The target was a bacterial AAA family ATPase, and the chain modelled had this sequence: MATEQTPEPANIVLRRFFETSESARKAASHLKAPAEVGVRFTDVAGEYRFTLVDGKPRFLDGKAIDPDFELTMAPGAVNAIASKPDADVGDLGILFFQHIIAQDPQSKIGVKLHSGLLKLTKRGWFGVMMSGGAKVIGWMAAKGLKGPSAIAHALGRLRKG

Its binding site was a largely hydrophobic surface formed by helices and adjoining loops. The starting design was a three-helix minibinder of 63 residues: MMSKEEKFAKKAAKKIVKLIKKHEKDGKFDEVYDYYADLAEFFSKNPKAKEFFLEYLDEFINE

Computed backbone of the complex, before any changes:
């Protein structure tokens, strides 16, 4: 009989993923201070943040002060992302968006976007997104997010929360 | 003398900054998205140009 371990808390799983995924760390290396993401989990209490410490991206306990966006991550989303430590940035980006649009509350990533495009660009997010390359754009088109109007509508929904 | 890749990257960074600042004023995303998609395709084939672009982007967006 196979012995199963109790699932690790989502904050531990995500922290390990970031520390071991070379492509995620490389994409995040484009970030400029004071870029910050607030993170919560649906199955783990507390507030977490993704921020820069001495110019290096870190995942830490504690509430973000001026987050560019906030994530609320269900355990299914965290586990799916963490199962792919060797995926390239484009594949991780697609996976991330798949969980943003997911309907299953056990697999969903909730997103609140706070910063405008200028602030996001100054904080290096354009470089992070460019790391995903044409693959992410192709996936979005295949999902019917074609053309500027459809993309603008999707972004508008994220800004409203 | 700048290479063709660097010259393109510099022009691209100036253009995207202009479009982003226009978006700040009018809220329209169309031009930013269309040009971003063109750049993403180009830079997937030209990683050196992408490096130049991101450096120029950082410089120009903070002007």
């Amino acid at each position: 009989m196979a012995t199963e371990q109790t699932p690790e808390p989502a904050n531990i799983v995500l922290r390990r993923f970031f520390e071991t995924s070379e492509s995620a760390r490389k994409a995040a290396s484009h970030l400029k201070a004071p870029a910050e993401v607030g993170v919560r989990f649906t199955d783990v209490a507390g507030e977490y943040r993704f921020t820069l410490v001495d110019g290096k991206p870190r995942f830490l306990d504690g509430k973000a002060i001026d987050p560019d966006f906030e994530l609320t991550m269900a355990p299914g989303a965290v586990n799916a992302i963490a199962s792919k430590p060797d995926a390239d940035v484009g594949d991780l980006g697609i996976l991330f968006f798949q969980h943003i649009i997911a309907q299953d509350p056990q697999s969903k990533i909730g997103v609140k976007l706070h910063s405008g495009l200028l602030k996001l660009t100054k904080r290096g997010w354009f470089g992070v997104m460019m790391s995903g390359g044409a693959k992410v754009i192709g996936w979005m088109a295949a999902k019917g997010l074609k053309g500027p109007s459809a993309i603008a509508h999707a972004l508008g929904r994220l800004r409203k929360g | 003398m700048m290479s063709k890749e660097e010259k393109f990257a510099k022009k691209a960074a100036k253009k995207i900054v202009k479009l982003i600042k226009k978006h700040e004023k009018d809220g329209k995303f169309d031009e930013v998205y269309d040009y971003y998609a063109d750049l993403a395709e180009f830079f997937s084939k030209n990683p050196k140009a992408k490096e130049f672009f991101l450096e120029y982007l950082d410089e120009f967006i903070n002007e």

All structures and binding outcomes described here were computed, and none came from an assay.

At the outset, the binder's first helix lay against target Leu117, Leu118, Thr121 and Phe126. Its second reached from Leu117 and Pro148 across to Met130 and Ile137, and its third ran along the stretch from Leu118 to Met130.

The first variant put glutamate in place of Asp30, a second-helix residue that grazed target Ser149. The substitution appeared inconsequential for predicted binding and was not kept. Glu30 rested against target Pro148, but a longer side chain with the same charge seemed to add little.

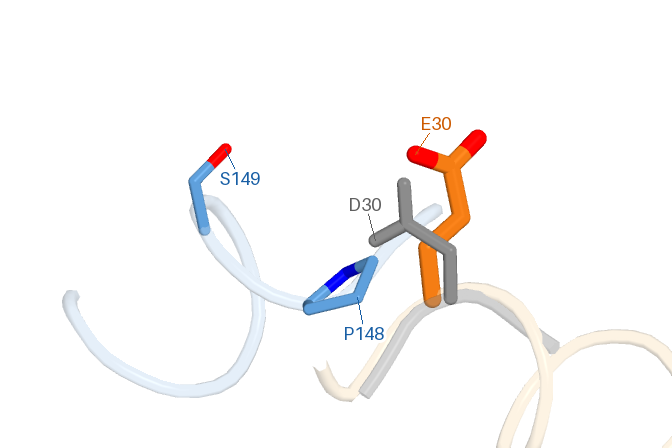
Glutamate (orange) in place of binder Asp30 (gray), beside target Pro148 and Ser149 (blue). In every panel, a dashed line is a polar contact in that particular model; the text counts only contacts that most of the models share.

Next came valine in place of Ala37, which only brushed target Ile137 from the second helix. This variant was predicted to gain affinity and became the current lead. Val37 packed against Ile137, its extra methyl groups probably burying more hydrophobic surface. Elsewhere, binder Ala40 met target Met130, while binder Ile20 left target Phe126.

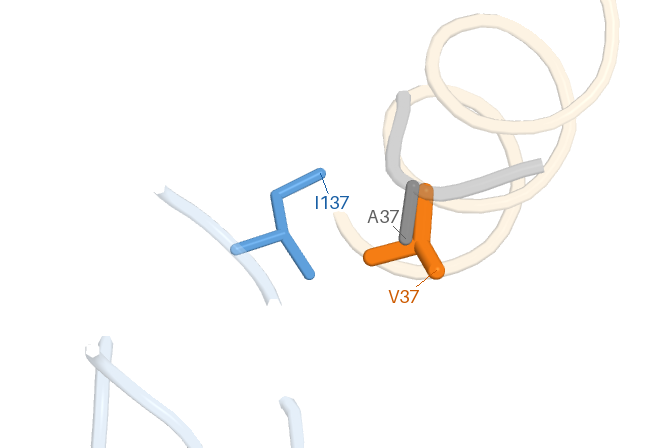
Valine in place of binder Ala37, beside target Ile137.

Lysine was then tried in place of Ile20, a first-helix residue nestled against target Leu117, Leu118 and Thr121. In the model, this rendered the binder far less sticky toward the target. No reliable bound arrangement emerged, plausibly because burying a charge against two leucines costs it its surrounding water.

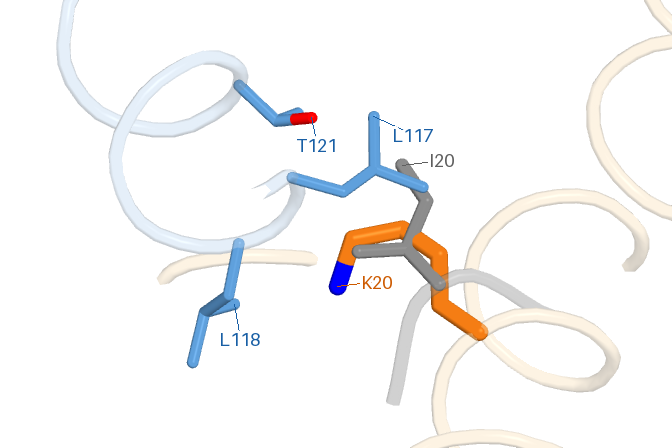
Lysine in place of binder Ile20, with target Leu117, Leu118 and Thr121.

Glutamate in place of Ser44 altered a second-helix residue in faint contact with target Ala134. Assessed against the target, the variant showed essentially no change in computed affinity, so serine stayed. Glu44 hydrogen-bonded to the Ala134 backbone, and binder Ile20 regained target Phe126. The new bond may simply have replaced bonds to water.

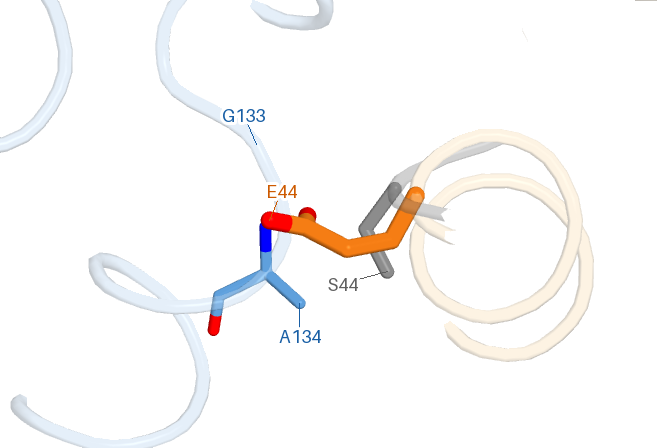
Glutamate in place of binder Ser44, near target Gly133 and Ala134.

The next variant paired lysine in place of Ile20 with isoleucine in place of Val32, on the second helix. Both original residues touched target Leu117. The pair appeared severely detrimental to predicted binding. Again the binder could not be placed reliably, suggesting that a larger hydrophobic neighbour could not offset the lysine.

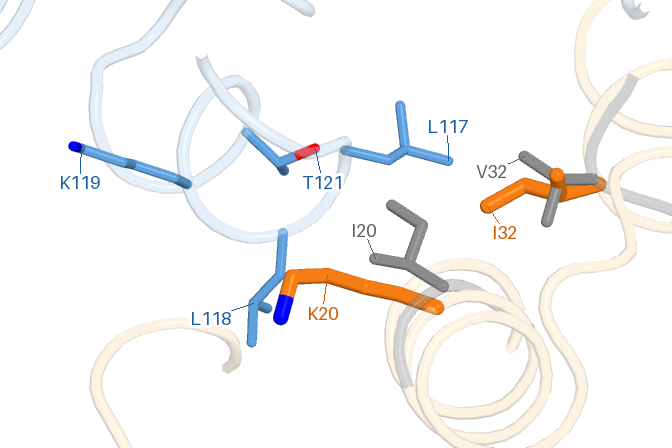
Lysine in place of binder Ile20 and isoleucine in place of Val32, laid onto the earlier design's pose beside target Leu117, Leu118, Lys119 and Thr121.

Leucine in place of Val37 enlarged the side chain resting on target Ile137. This variant was expected to lose affinity relative to the current lead. Leu37 still met Ile137, but binder Phe29 lost its contact with target Ile151. With alanine and leucine both faring worse than valine, the position seemed to suit an intermediate size.

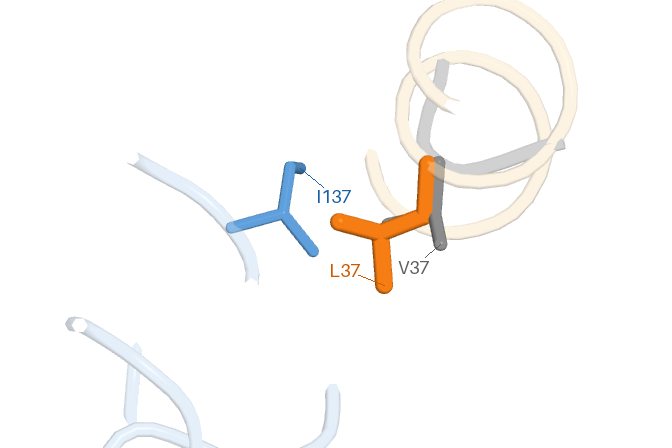
Leucine in place of binder Val37, beside target Ile137.

Glutamate in place of Asp30, which by now lay against target Pro148, was combined with tyrosine in place of Glu41, a second-helix residue without a stable target partner. In the prediction, the binder became no more or less sticky, and neither substitution was adopted. Glu30 kept the Pro148 contact, and Tyr41 settled on target Ala134 and Ile137. Added contact alone was evidently no guarantee of improvement.

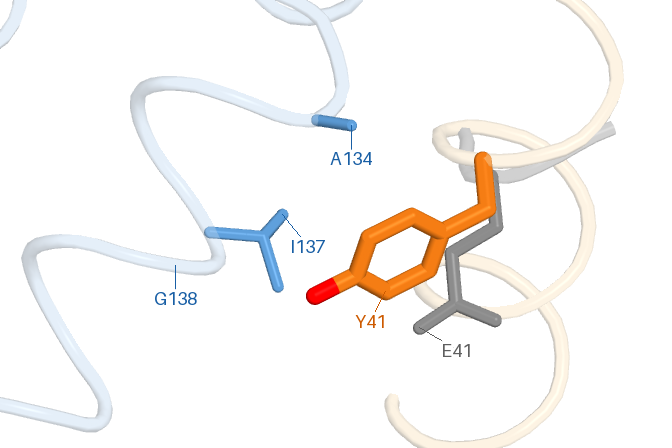
Tyrosine in place of binder Glu41, with target Ala134, Ile137 and Gly138.

On the third helix, tryptophan went in place of Phe53, which leaned on target Phe126. The calculation gave a large loss in affinity. Trp53 lay on target Met130 instead. Despite new contacts elsewhere, including hydrogen bonds, binder His23 left target Leu117, and binder Phe29 left target Ile151 and Leu155. The larger ring probably did not fit the original space.

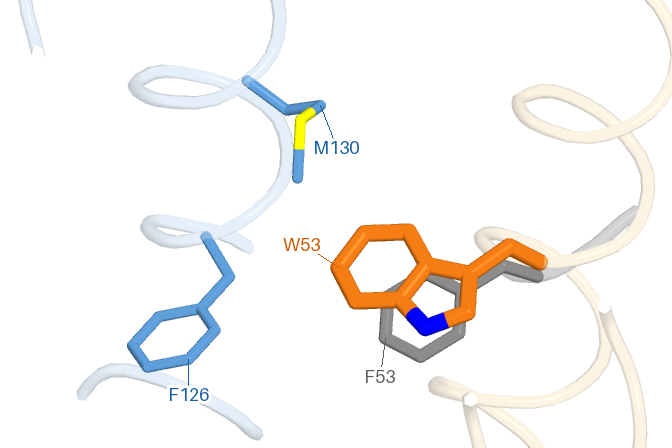
Tryptophan in place of binder Phe53, with target Phe126 and Met130.

Another variant combined asparagine in place of Asp34, which skimmed target Pro148, with tyrosine in place of the unengaged Glu41. The pair appeared beneficial to predicted binding and joined Val37 in the current lead. Asn34 still only skimmed Pro148, Tyr41 covered target Ala134 and Ile137, and binder Ala40 lost target Met130. Aromatic packing, the removal of two negative charges, or both may have helped, but neither substitution was tested alone.

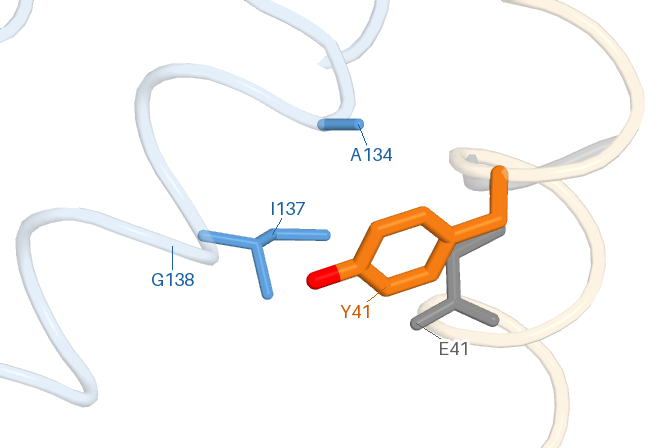
Tyrosine in place of binder Glu41, near target Ala134, Ile137 and Gly138.

Asparagine in place of Asp58 neutralised a third-helix residue just within reach of target Lys32. The variant was predicted to keep the affinity of the current lead and was set aside. Asn58 touched Lys32 just as lightly, suggesting that the original charge pairing had contributed little.

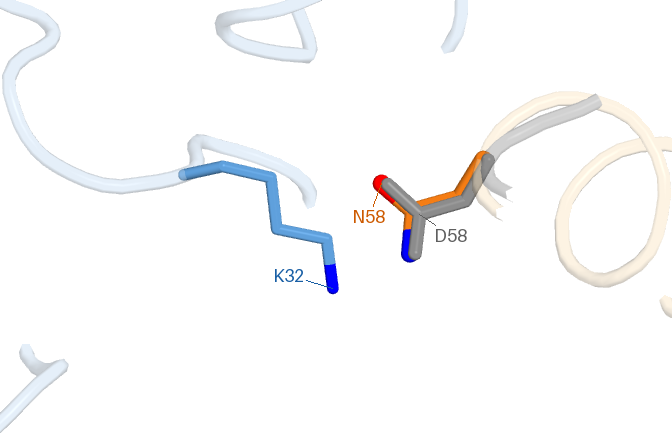
Asparagine in place of binder Asp58, near target Lys32.

Glutamate then went in place of both His23, on the first helix against target Leu117, and Asp30, against target Pro148. As modelled, this left the binder about as sticky as before, and the current lead stood. Both contacts survived, and binder Phe29 also reached Leu117. Glutamate's methylene groups could presumably supply the modest packing needed at these positions.

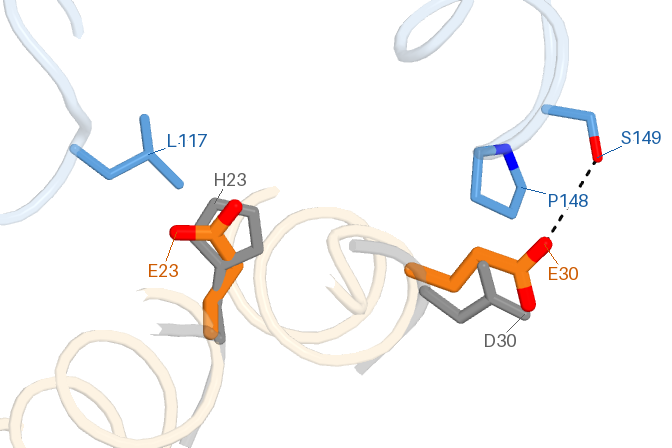
Glutamate in place of binder His23 and Asp30, with target Leu117, Pro148 and Ser149.

Alanine in place of Lys28 shortened a loop residue with no lasting target contact. Evaluated against the target, this variant showed a loss in predicted affinity. Ala28 had no stable partner either, yet binder His23 left target Leu117, and binder Phe29 traded target Ile151 and Leu155 for Leu117. Direct contacts did not explain the result, though the loop may have helped position its neighbours.

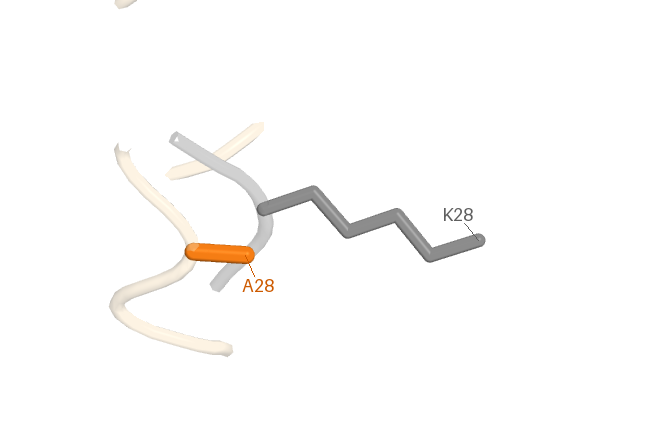
Alanine in place of binder Lys28, with no target residue close enough to draw.

Glutamate was next put in place of Tyr33, whose ring extended from the second helix over target Gly147, Pro148 and Ile151. The substitution appeared strongly detrimental to modelled binding. Glu33 found no steady partner, and the binder shifted, with its His23 leaving Leu117 and its Phe29 leaving Ile151 and Leu155. A carboxylate was probably a poor replacement for a broad ring on this nonpolar surface.

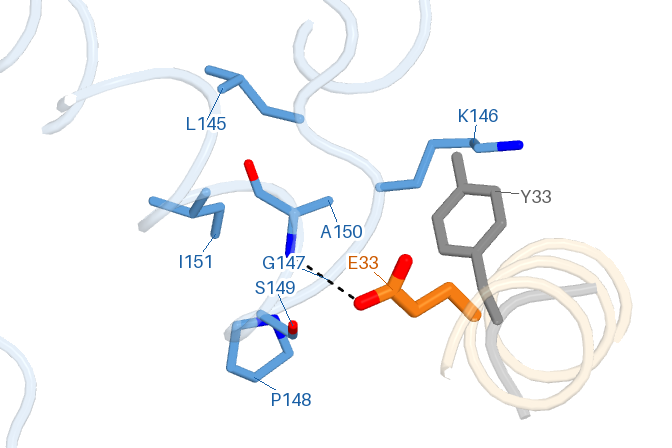
Glutamate in place of binder Tyr33, beside the target stretch from Leu145 to Ile151.

A further variant carried glutamate in place of both Asp30, on target Pro148, and Ser44, at the fringe of target Ala134. It was predicted to lose affinity. Glu30 kept Pro148 and Glu44 bonded to the Ala134 backbone, but binder His23 and Phe29 lost target Leu117 and Ile151, respectively. Each substitution had been neutral alone in an earlier design, so their combination or the changed background may have mattered.

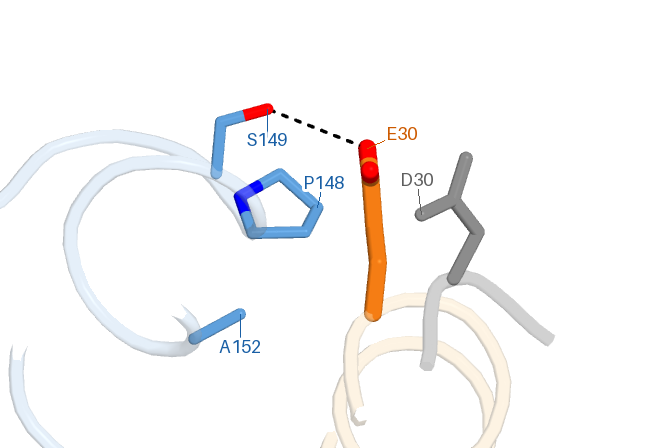
Glutamate in place of binder Asp30, with target Pro148, Ser149 and Ala152.

Leucine went in place of both Tyr33, on the target patch around Pro148, and Ala40, which sat against target Gly133. In the prediction, this rendered the binder much less sticky. The binder moved, bringing Leu33 onto target Ala152 and Leu40 onto target Met130, while its His23 and Phe29 again lost contacts. Losing the ring, crowding the glycine, or both could have been responsible.

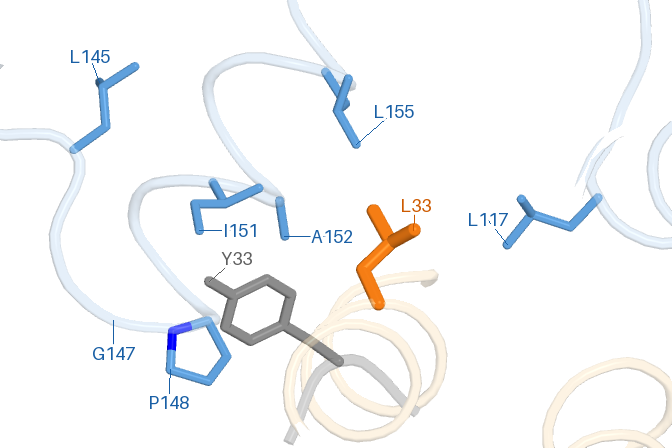
Leucine in place of binder Tyr33, with target residues including Gly147, Pro148, Ile151 and Ala152.

Glutamate in place of Ser44 was also paired with asparagine in place of Asp58, where the original residues lightly touched target Ala134 and Lys32, respectively. The computed result was a loss in affinity. Glu44 again bonded to the Ala134 backbone, and Asn58 remained marginal, so the contacts offered no clear cause. Glutamate at position 44 may have been less welcome once binder Tyr41 also occupied Ala134.

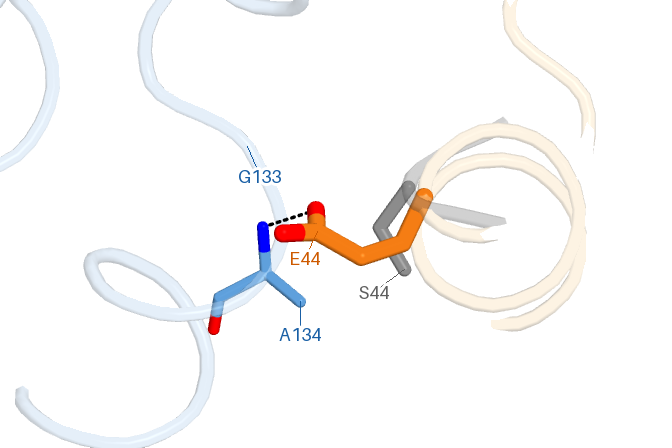
Glutamate in place of binder Ser44, beside target Gly133 and Ala134.

The best design overall carried asparagine in place of Asp34, valine in place of Ala37 and tyrosine in place of Glu41. It was predicted to bind far better than the starting design, with a confidently modelled interface. Its sequence was: MMSKEEKFAKKAAKKIVKLIKKHEKDGKFDEVYNYYVDLAYFFSKNPKAKEFFLEYLDEFINE

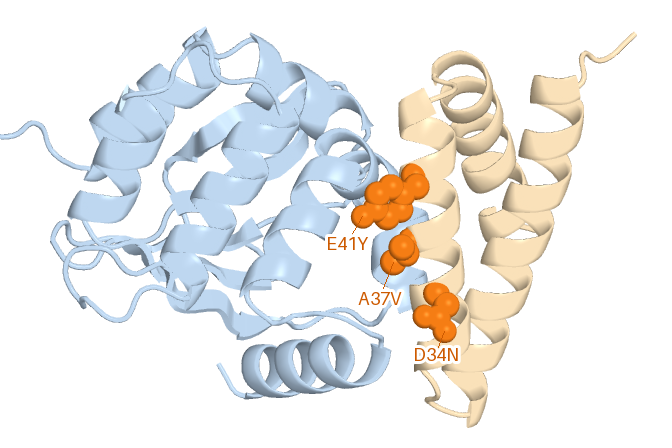
The whole final complex, with the target pale blue, the binder pale orange, and binder Asn34, Val37 and Tyr41 as orange spheres.

Taken together, the predictions favored a broad hydrophobic face on the binder. It included aliphatic Ile20 against target Leu117, Leu118 and Thr121, aromatic Tyr33 over target Gly147, Pro148 and Ile151, and Phe53 against target Phe126. Target Ile137 was best served by valine at binder position 37, with Tyr41 nearby when accompanied by Asn34. Binder Phe29 was never substituted, but its contact with target Ile151 disappeared in many poorer variants. Binder Ile16, Tyr36, Phe43, Leu57 and Ile61 also lined the interface, although their preferences went untested.

The predictions tolerated the polar substitutions at binder positions 23, 30 and 58, except alongside Glu44. They disfavored lysine at 20, glutamate at 33, leucines at 33 and 40 together, extra bulk beyond valine at 37 or phenylalanine at 53, and trimming the loop's Lys28 to alanine.